The target is a response regulatory domain-containing protein from Phyllobacteriaceae.

Target sequence: MTSRPAAKILVVEDEPLIRMDLVSSLEDMGFPVLAAANADEAVAILESDPAIMTVITDVDMPGTMDGLALTFVVRNRWPPCHLIVVSGHRRPNASDMAEGSRFIRKPLTTYDLHRTLAELDVGT

Starting antibody Fv, numbered sequentially along each chain: VH: QVQLVQSGAEVQKPGASVKVSCKASGYTFTNYIINWVRQATGQGLEWMGWMNPNNGYTGYAQKFQGRVTLTRNTSISTAYMELTSLRSEDTAVYYCATIIDLDVSLESVKLYWGQGTLVTVSS VL: DIQLTQSPSSLSASVGDSVTITCRASQGISRYLAWYQQRPGKVPEVLIYAASYLLSGVPSRFSGSGSGTDFTLTISSLQPEDVATYYCQKVGGYSQTFGQGTRLEIK

Co-folded model of the target and the binder:
């Protein structure tokens, strides 16, 4: 059982069904979850809720903005907020991972989420 | 338009403390972190820490952990850096700085530095 | 904290030369790196953000590259006004340390 409150997570995903599935998976793990359809909405949510400590974002989001740029904004404005980056491309070499960041290659599974959150020491 | 205005020069004795202020204007203070950086005469730049004005969270460089405290007062848009147990090697110019990203775009990033505050530690 | 090691610590070159300064991080930092120029008697100024993004007003003879642990700043066609100390900095929250600096002089 949890001995402390779960960390609040923001999910950024433009596809509604994928977003709902991510939210449901994380809520089943016991996390409070907020969701955004795009990077601008994500920034607005982060500005209003200082309790968010993890952002899960799909960097392959078409037509909205550079997904790498969102990761810079989060890291610059909300340290020590963790980043979980989801991409359809092969993830970078492990030696290229920055402090507080992880990558998950698509397709995203509940196992990958659970393992990655544990690696970041989120939510125990 | 965006300005970071720091408090004036300080002279202190070894073992004392100093608190430098940094008043922000021209942007929403709580939306961006404040970094503190120092430079002794003829020396390199040293990062001291960051402070998130929205929630007060901080991260300190290991060298300054235990001696530096970064705080803010959001009602007057002011950040503070306090350094304790001063030594002569703490003589430096101290800067506050922020990075402002108007759009979520790496090309629109603007970096702003305060004018610097000279702190002199001498017997 | 992440350590950034610049190489060389100093260098001397002629006007028109191409020079390269390297920055190595003690662990992976993705592209979270900036390059600064500090001219004598002046405050530092940012040249390059996110390893390779040249900021507005910076001459195009400056360029940056790298990701992960190894980064470079290149100045093509060196000019007299490029006399300065150059610093790399890890950016993007967490530890944001500077490299020790590289002093550039004109022969």
């Amino acid at each position: 059982m949890t001995s402390r409150p779960a960390a609040k997570i923001l999910v950024v995903e433009d596809e509604p069904l994928i977003r709902m599935d991510l939210v449901s998976s994380l809520e089943d793990m016991g996390f409070p979850v907020l969701a955004a359809a795009n990077a601008d909405e994500a920034v607005a949510i982060l500005e209003s809720d200082p309790a968010i400590m993890t952002v899960i974002t799909d960097v392959d989001m078409p037509g909205t903005m550079d997904g790498l740029a969102l990761t810079f904004v989060v890291r610059n404005r909300w340290p020590p907020c963790h980043l979980i980056v989801v991409s359809g491309h092969r993830r970078p070499n492990a030696s290229d991972m920055a402090e507080g960041s992880r990558f998950i290659r698509k397709p995203l599974t509940t196992y990958d989420l659970h393992r990655t959150l544990a690696e970041l020491d989120v939510g125990t | 338009q965006v300005q970071l205005v720091q408090s004036g020069a300080e002279v202190q004795k070894p073992g004392a403390s100093v608190k430098v202020s940094c008043k922000a204007s021209g942007y929403t203070f709580t939306n961006y972190i404040i970094n503190w950086v120092r430079q002794a005469t003829g020396q390199g730049l040293e990062w001291m820490g960051w402070m998130n004005p929205n929630n007060g969270y901080t991260g300190y460089a290991q060298k300054f952990q235990g001696r530096v405290t970064l705080t803010r007062n959001t009602s007057i848009s002011t950040a503070y850096m306090e350094l304790t147990s001063l030594r002569s090697e703490d003589t430096a110019v101290y800067y506050c700085a922020t990075i402002i990203d108007l759009d979520v775009s790496l090309e629109s990033v603007k970096l702003y530095w305060g004018q610097g505050t000279l702190v002199t530690v001498s017997s | 904290d992440i350590q950034l090691t610049q190489s060389p610590s100093s260098l001397s070159a002629s006007v028109g030369d191409s020079v390269t300064i390297t920055c190595r991080a003690s662990q992976g930092i993705s592209r979270y790196l900036a390059w600064y120029q500090q001219r004598p008697g002046k405050v530092p100024e940012v040249l390059i953000y996110a390893a390779s993004y040249l900021l507005s007003g910076v001459p195009s003879r400056f360029s940056g590259s790298g990701s992960g642990t190894d980064f470079t700043l290149t100045i093509s066609s060196l000019q007299p006004e490029d006399v300065a100390t150059y610093y790399c900095q890890k950016v993007g929250g967490y530890s944001q340390t500077f490299g020790q600096g590289t002093r550039l002089e004109i022969k």

All structures and binding effects here were computed, not measured.

The VH I99->P/VL Y94->N variant was built from the starting design and was predicted to be a far weaker binder. VL Y94 had lain against target R75, P80, E99 and G100 and hydrogen-bonded to the backbone of P80 and C81, while VH I99 had only grazed target N76. No reliable complex emerged, so losing the aromatic ring and constraining CDR-H3 with proline were both possible causes. The starting design remained the current lead.

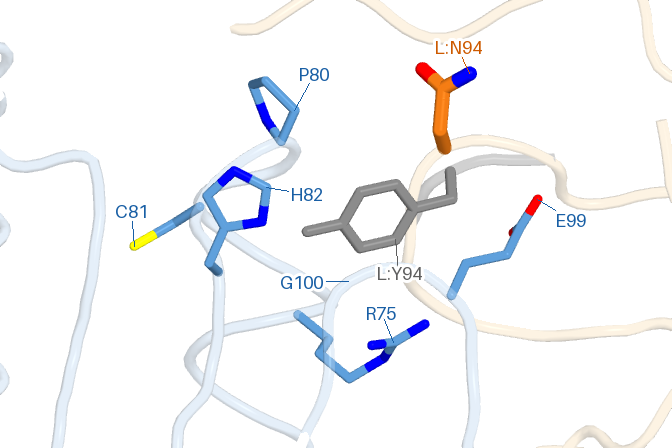
VL Y94->N, overlaid on the starting pose near target R75, P80 and E99, with the old side chain gray, the new one orange and target residues blue. Dashes in these pictures mark polar contacts in a single prediction; the discussion ignores those that don't recur across predictions.

After VH Y32->F/VL Y32->E, predicted binding improved. In CDR-L1, the glutamate gave up the tyrosine's hydrogen bond to target T71 but still touched F72 and formed a salt bridge with R75. In CDR-H1, phenylalanine rested on target R77 as tyrosine had. The new charge pair was the likelier source of the gain, though the edits were not separated. This variant became the current lead.

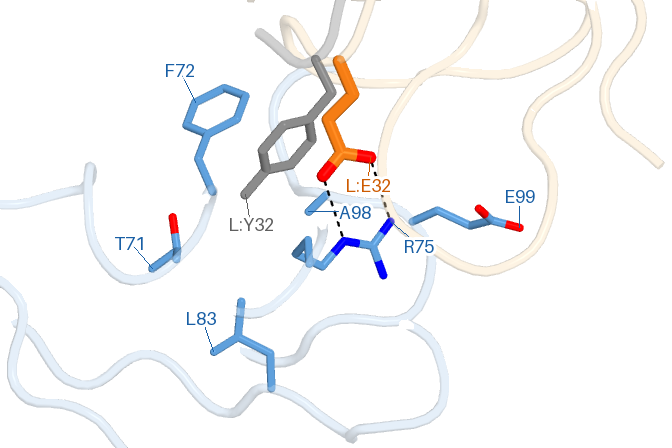
VL Y32->E beside target T71, F72 and R75.

Between the current lead and the VH Y57->R/VH D101->S variant, neither was clearly the better predicted binder. Arginine took over the tyrosine's packing against target M53, and VH position 101 traded a glancing contact with target V73 for one with R77. Little had changed at the interface, and the edits were dropped.

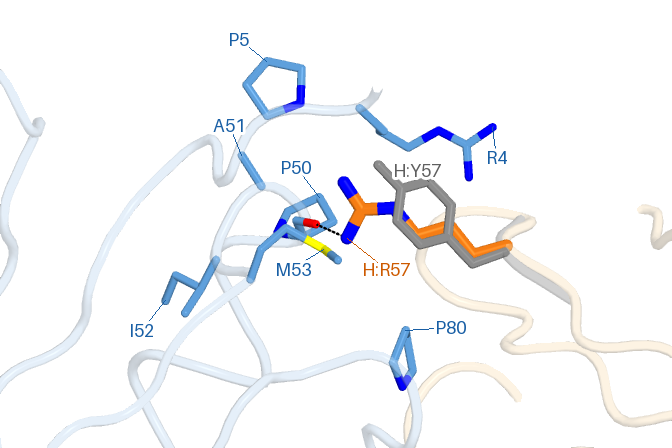
VH Y57->R near target P50, M53 and P80.

What VH L106->Y/VL E32->S did was reduce predicted binding. The short, neutral serine lost the salt bridge to target R75, and both edited positions now only brushed F72. Nearby, VL S30 lost its hydrogen bonds to target S95 and D96, gaining one to M97. Losing the charge pair and the packing together plausibly explained the decline, and the current lead was kept.

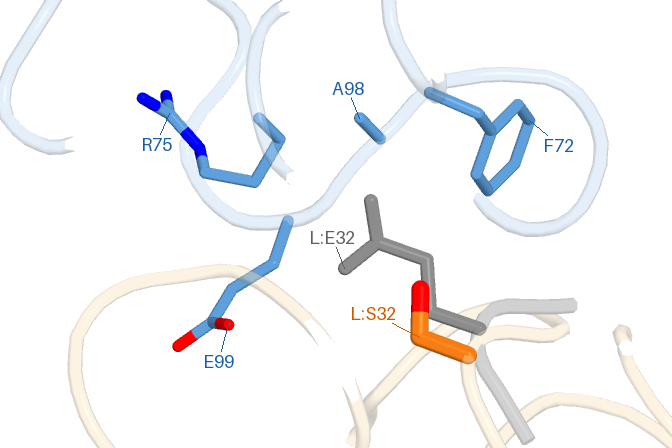
VL E32->S beside target F72 and R75.

VH I99->L/VL S30->G improved binding in the prediction. VL S30 had hydrogen-bonded to the backbone of target S95 and D96, whereas glycine paired its own backbone with those of S95 and M97. Having no side chain may have let CDR-L1 settle closer to this stretch. VH L99 added only a light touch on target N76. Both edits were carried forward in the current lead.

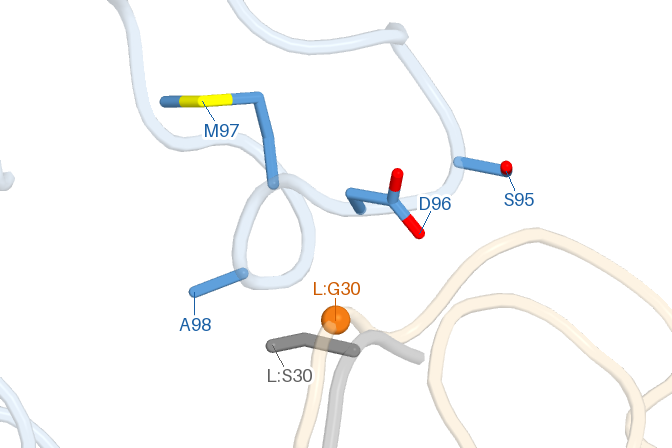
VL S30->G along target S95, D96, M97 and A98.

Under VH N31->D/VL G93->V, predicted binding was severely impaired. VH N31 had sat against target E47, where an aspartate could be repelled. VL G93 had made a backbone hydrogen bond with target R75, a close approach that a branched valine might obstruct. With no dependable pose for the variant, neither explanation could be checked, and it was set aside.

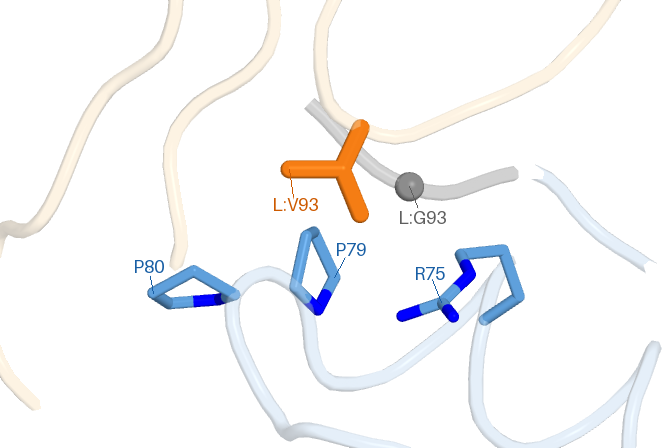
VL G93->V near target R75, P79 and P80.

The VH N31->L/VL Y53->L variant, built from the current lead, was predicted to bind neither more nor less strongly. VH L31 kept both the packing on target E47 and the hydrogen bond to R77, which came from the binder's backbone and so needed no asparagine. VL L53 lost the tyrosine's contact with target M65 at no evident cost. Neither edit was retained.

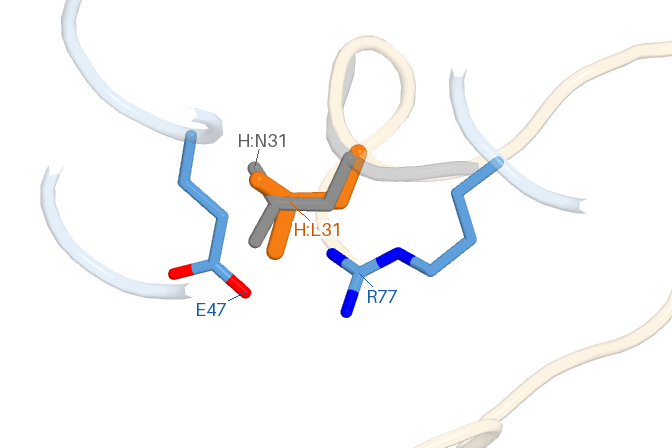
VH N31->L beside target E47 and R77.

After VH Y57->D/VH L106->Y, predicted binding remained comparable. Aspartate let go of target M53 and only skimmed P80, while VH Y106 added target M65 to the leucine's contacts with A69 and F72. The two effects may have offset each other, but tyrosine's acceptance here suggested that VL E32->S had been the costly partner earlier. The current lead was unchanged.

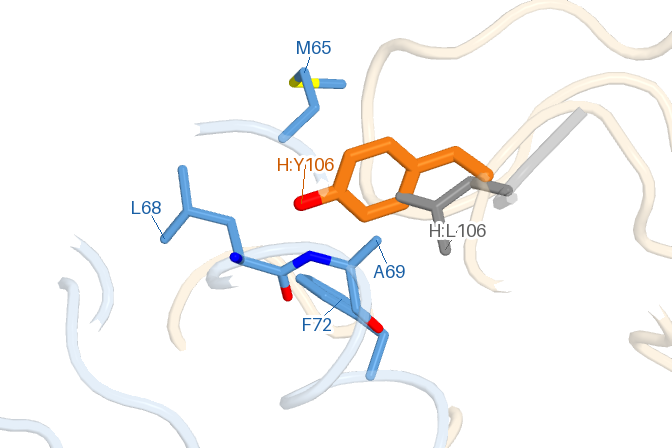
VH L106->Y against target M65, L68, A69 and F72.

Of the current lead and the VH F32->Y/VL E32->Y variant, the better predicted binder was the current lead, by a wide margin. This reversion left VH position 32 on target R77. VL Y32 regained its hydrogen bond to target T71 but could form no salt bridge with R75, and VL G30 lost its backbone bond to target M97. The charge pair appeared to be worth more than the ring and its hydroxyl, and the reversion was discarded.

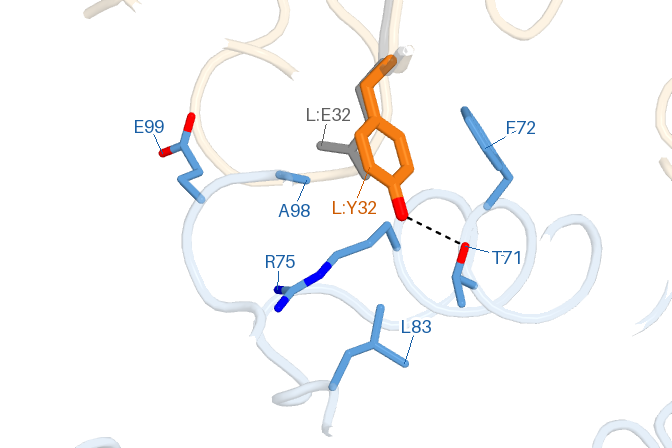
VL E32->Y beside target T71, F72, R75 and A98.

The effect of VL E32->L/VL G92->W was to cut predicted binding sharply. Leucine removed the charge facing target R75, and tryptophan put a bulky ring in CDR-L3 where glycine had just skirted target R75, N76 and E99. Crowding may have compounded the lost salt bridge, but there was no trustworthy pose to show it. The current lead stood.

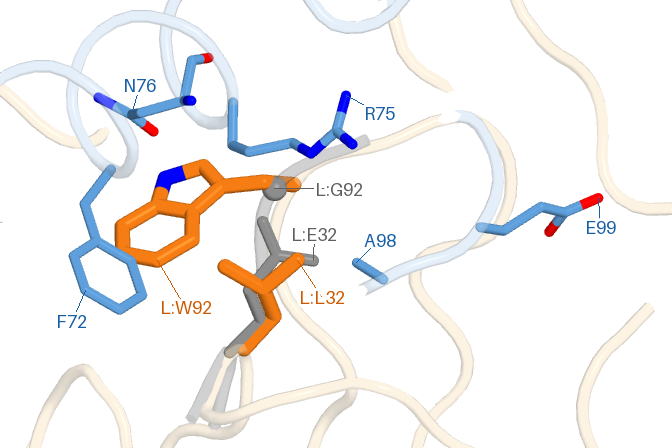
VL E32->L/VL G92->W around target F72, R75, N76 and E99.

VH D101->F/VH V104->A had no appreciable effect on predicted binding. Phenylalanine spread over target V73, N76 and R77, a surface the aspartate had hardly reached. Alanine gave up the valine's packing on target A39, A69 and L70 and touched M65 instead. A gain in one part of CDR-H3 may have balanced a loss in another, and the pair was not adopted.

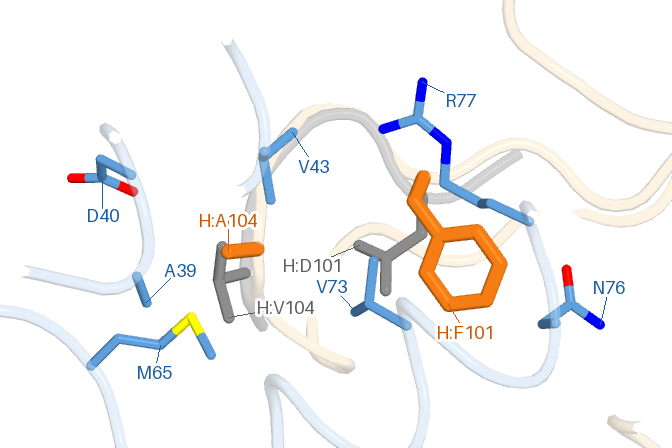
VH D101->F/VH V104->A near target A39, M65, V73, N76 and R77.

Under VL G30->S/VL G92->S, predicted binding was impaired. VL S30 hydrogen-bonded to target D96 in place of the glycine's backbone bonds to S95 and M97. VL S92 pressed more closely on target R75 and N76, yet the variant was no better for it. The result fitted a preference for glycine at VL position 30, without ruling out a cost at 92, and both glycines stayed.

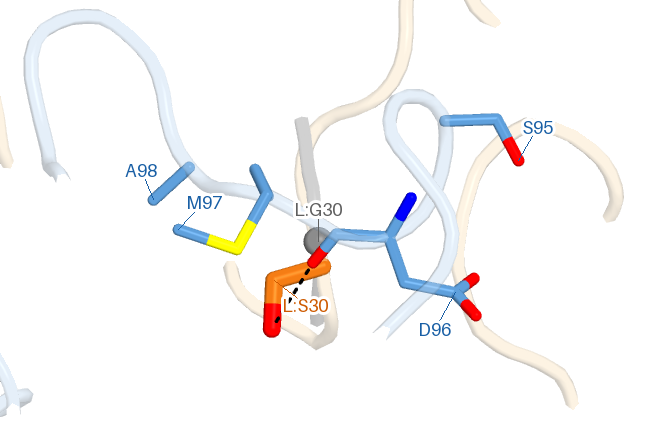
VL G30->S along target S95, D96, M97 and A98.

The VL R31->K/VL S95->T variant, made from the current lead, was predicted to be about equally strong. Lysine lay against target F72 as arginine had, and threonine hydrogen-bonded to target E99 through both backbone and side chain. Such exposed polar bonds compete with water, which may be why they brought no net gain. These edits were left behind.

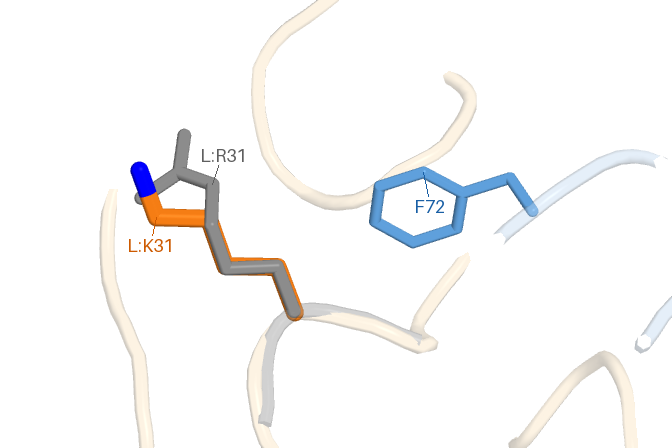
VL R31->K beside target F72.

After VH L106->F/VL Y94->R, predicted binding stayed much the same. Phenylalanine extended the leucine's packing on target A69 and F72 to M65 and L68, though the wider coverage gave no clear advantage. VL Y94 was by now only marginally in contact with target P79 and E99, and so was the arginine, which probably explained its acceptance. The current lead was retained.

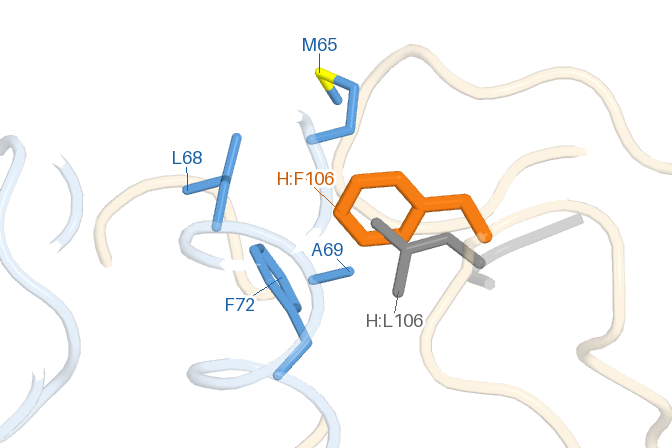
VH L106->F against target M65, L68, A69 and F72.

Between the current lead and the VH F32->M/VL E32->D variant, the prediction strongly favored the current lead. Methionine still rested on target R77. Aspartate kept the salt bridge to target R75 but, being one carbon shorter, lost the glutamate's packing on F72, R75 and A98. Charge alone therefore seemed insufficient, although losing the VH ring may also have mattered. Neither edit went forward.

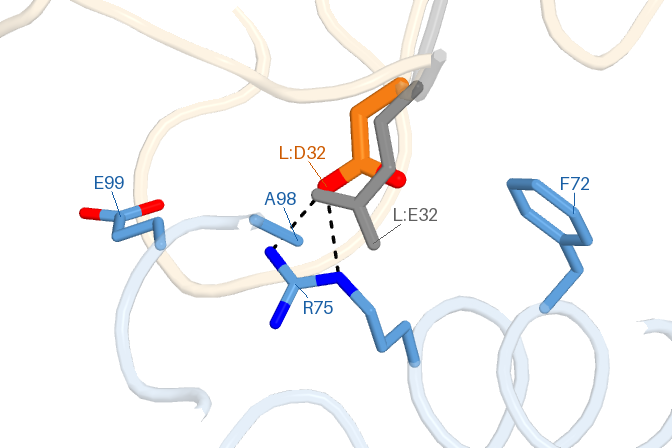
VL E32->D beside target F72, R75 and A98.

What VH I33->T/VL L55->Q did was boost predicted binding. Isoleucine had simply packed against target R77 and P79. Threonine kept the P79 contact and hydrogen-bonded to the R77 backbone through both its hydroxyl and its own backbone, while VH N52 gained contacts with target W78 and P79. VL position 55 had no stable contact before or after, so threonine was the more plausible cause. This variant became the current lead.

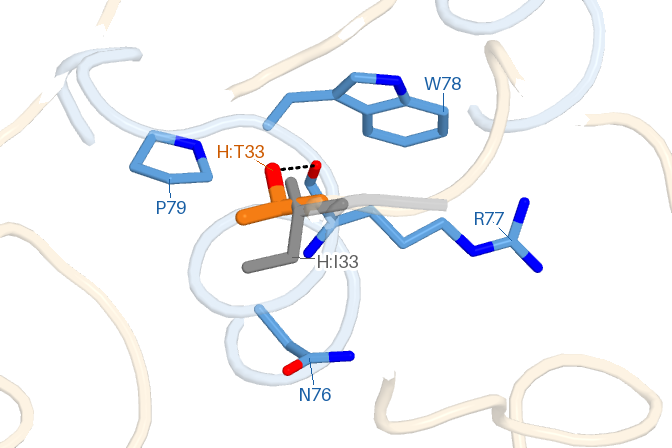
VH I33->T beside target N76, R77, W78 and P79.

That last variant was the best design overall, predicted to bind far better than the start and with a confidently modelled interface. It carried VH Y32->F/VH I33->T/VH I99->L and VL S30->G/VL Y32->E/VL L55->Q.

Final sequence: VH: QVQLVQSGAEVQKPGASVKVSCKASGYTFTNFTINWVRQATGQGLEWMGWMNPNNGYTGYAQKFQGRVTLTRNTSISTAYMELTSLRSEDTAVYYCATLIDLDVSLESVKLYWGQGTLVTVSS VL: DIQLTQSPSSLSASVGDSVTITCRASQGIGRELAWYQQRPGKVPEVLIYAASYLQSGVPSRFSGSGSGTDFTLTISSLQPEDVATYYCQKVGGYSQTFGQGTRLEIK

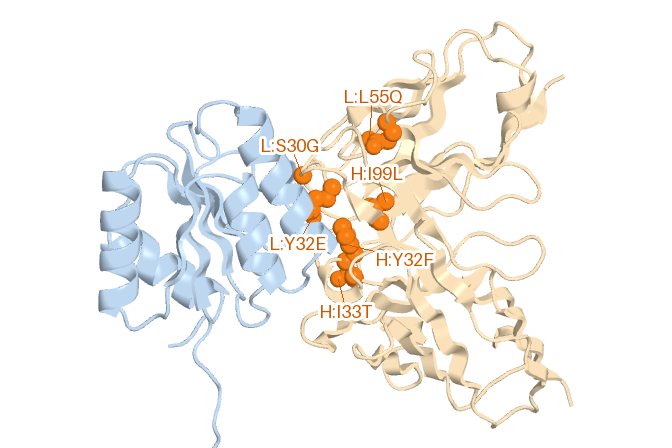
The final complex, with the target pale blue, the binder pale orange and side chains that differ from the start as orange spheres.

For this target, the predictions favored a binder that covered the helix bearing F72, R75 and R77 and hydrogen-bonded to exposed backbone nearby. The clearest preference was glutamate at VL position 32, with the charge to pair with target R75 and the length to pack on F72. Glycine at VL position 30 suited the backbone of target S95 and M97. At target R77, the favored arrangement was phenylalanine at VH position 32 beside a small hydrogen-bonding threonine at 33.

Leucine at VH position 106 was enough for the hydrophobic patch around target A69 and F72, and variants with larger rings there showed no predicted gain. VH positions 57 and 101 also appeared permissive. The predictions argued against shortening or neutralizing VL E32, and against replacing VL G92 or G93 next to target R75. Proline at VH 99, aspartate at VH 31 and asparagine at VL 94 were also suspect, though every edit came in a pair, so each of these preferences remained an inference.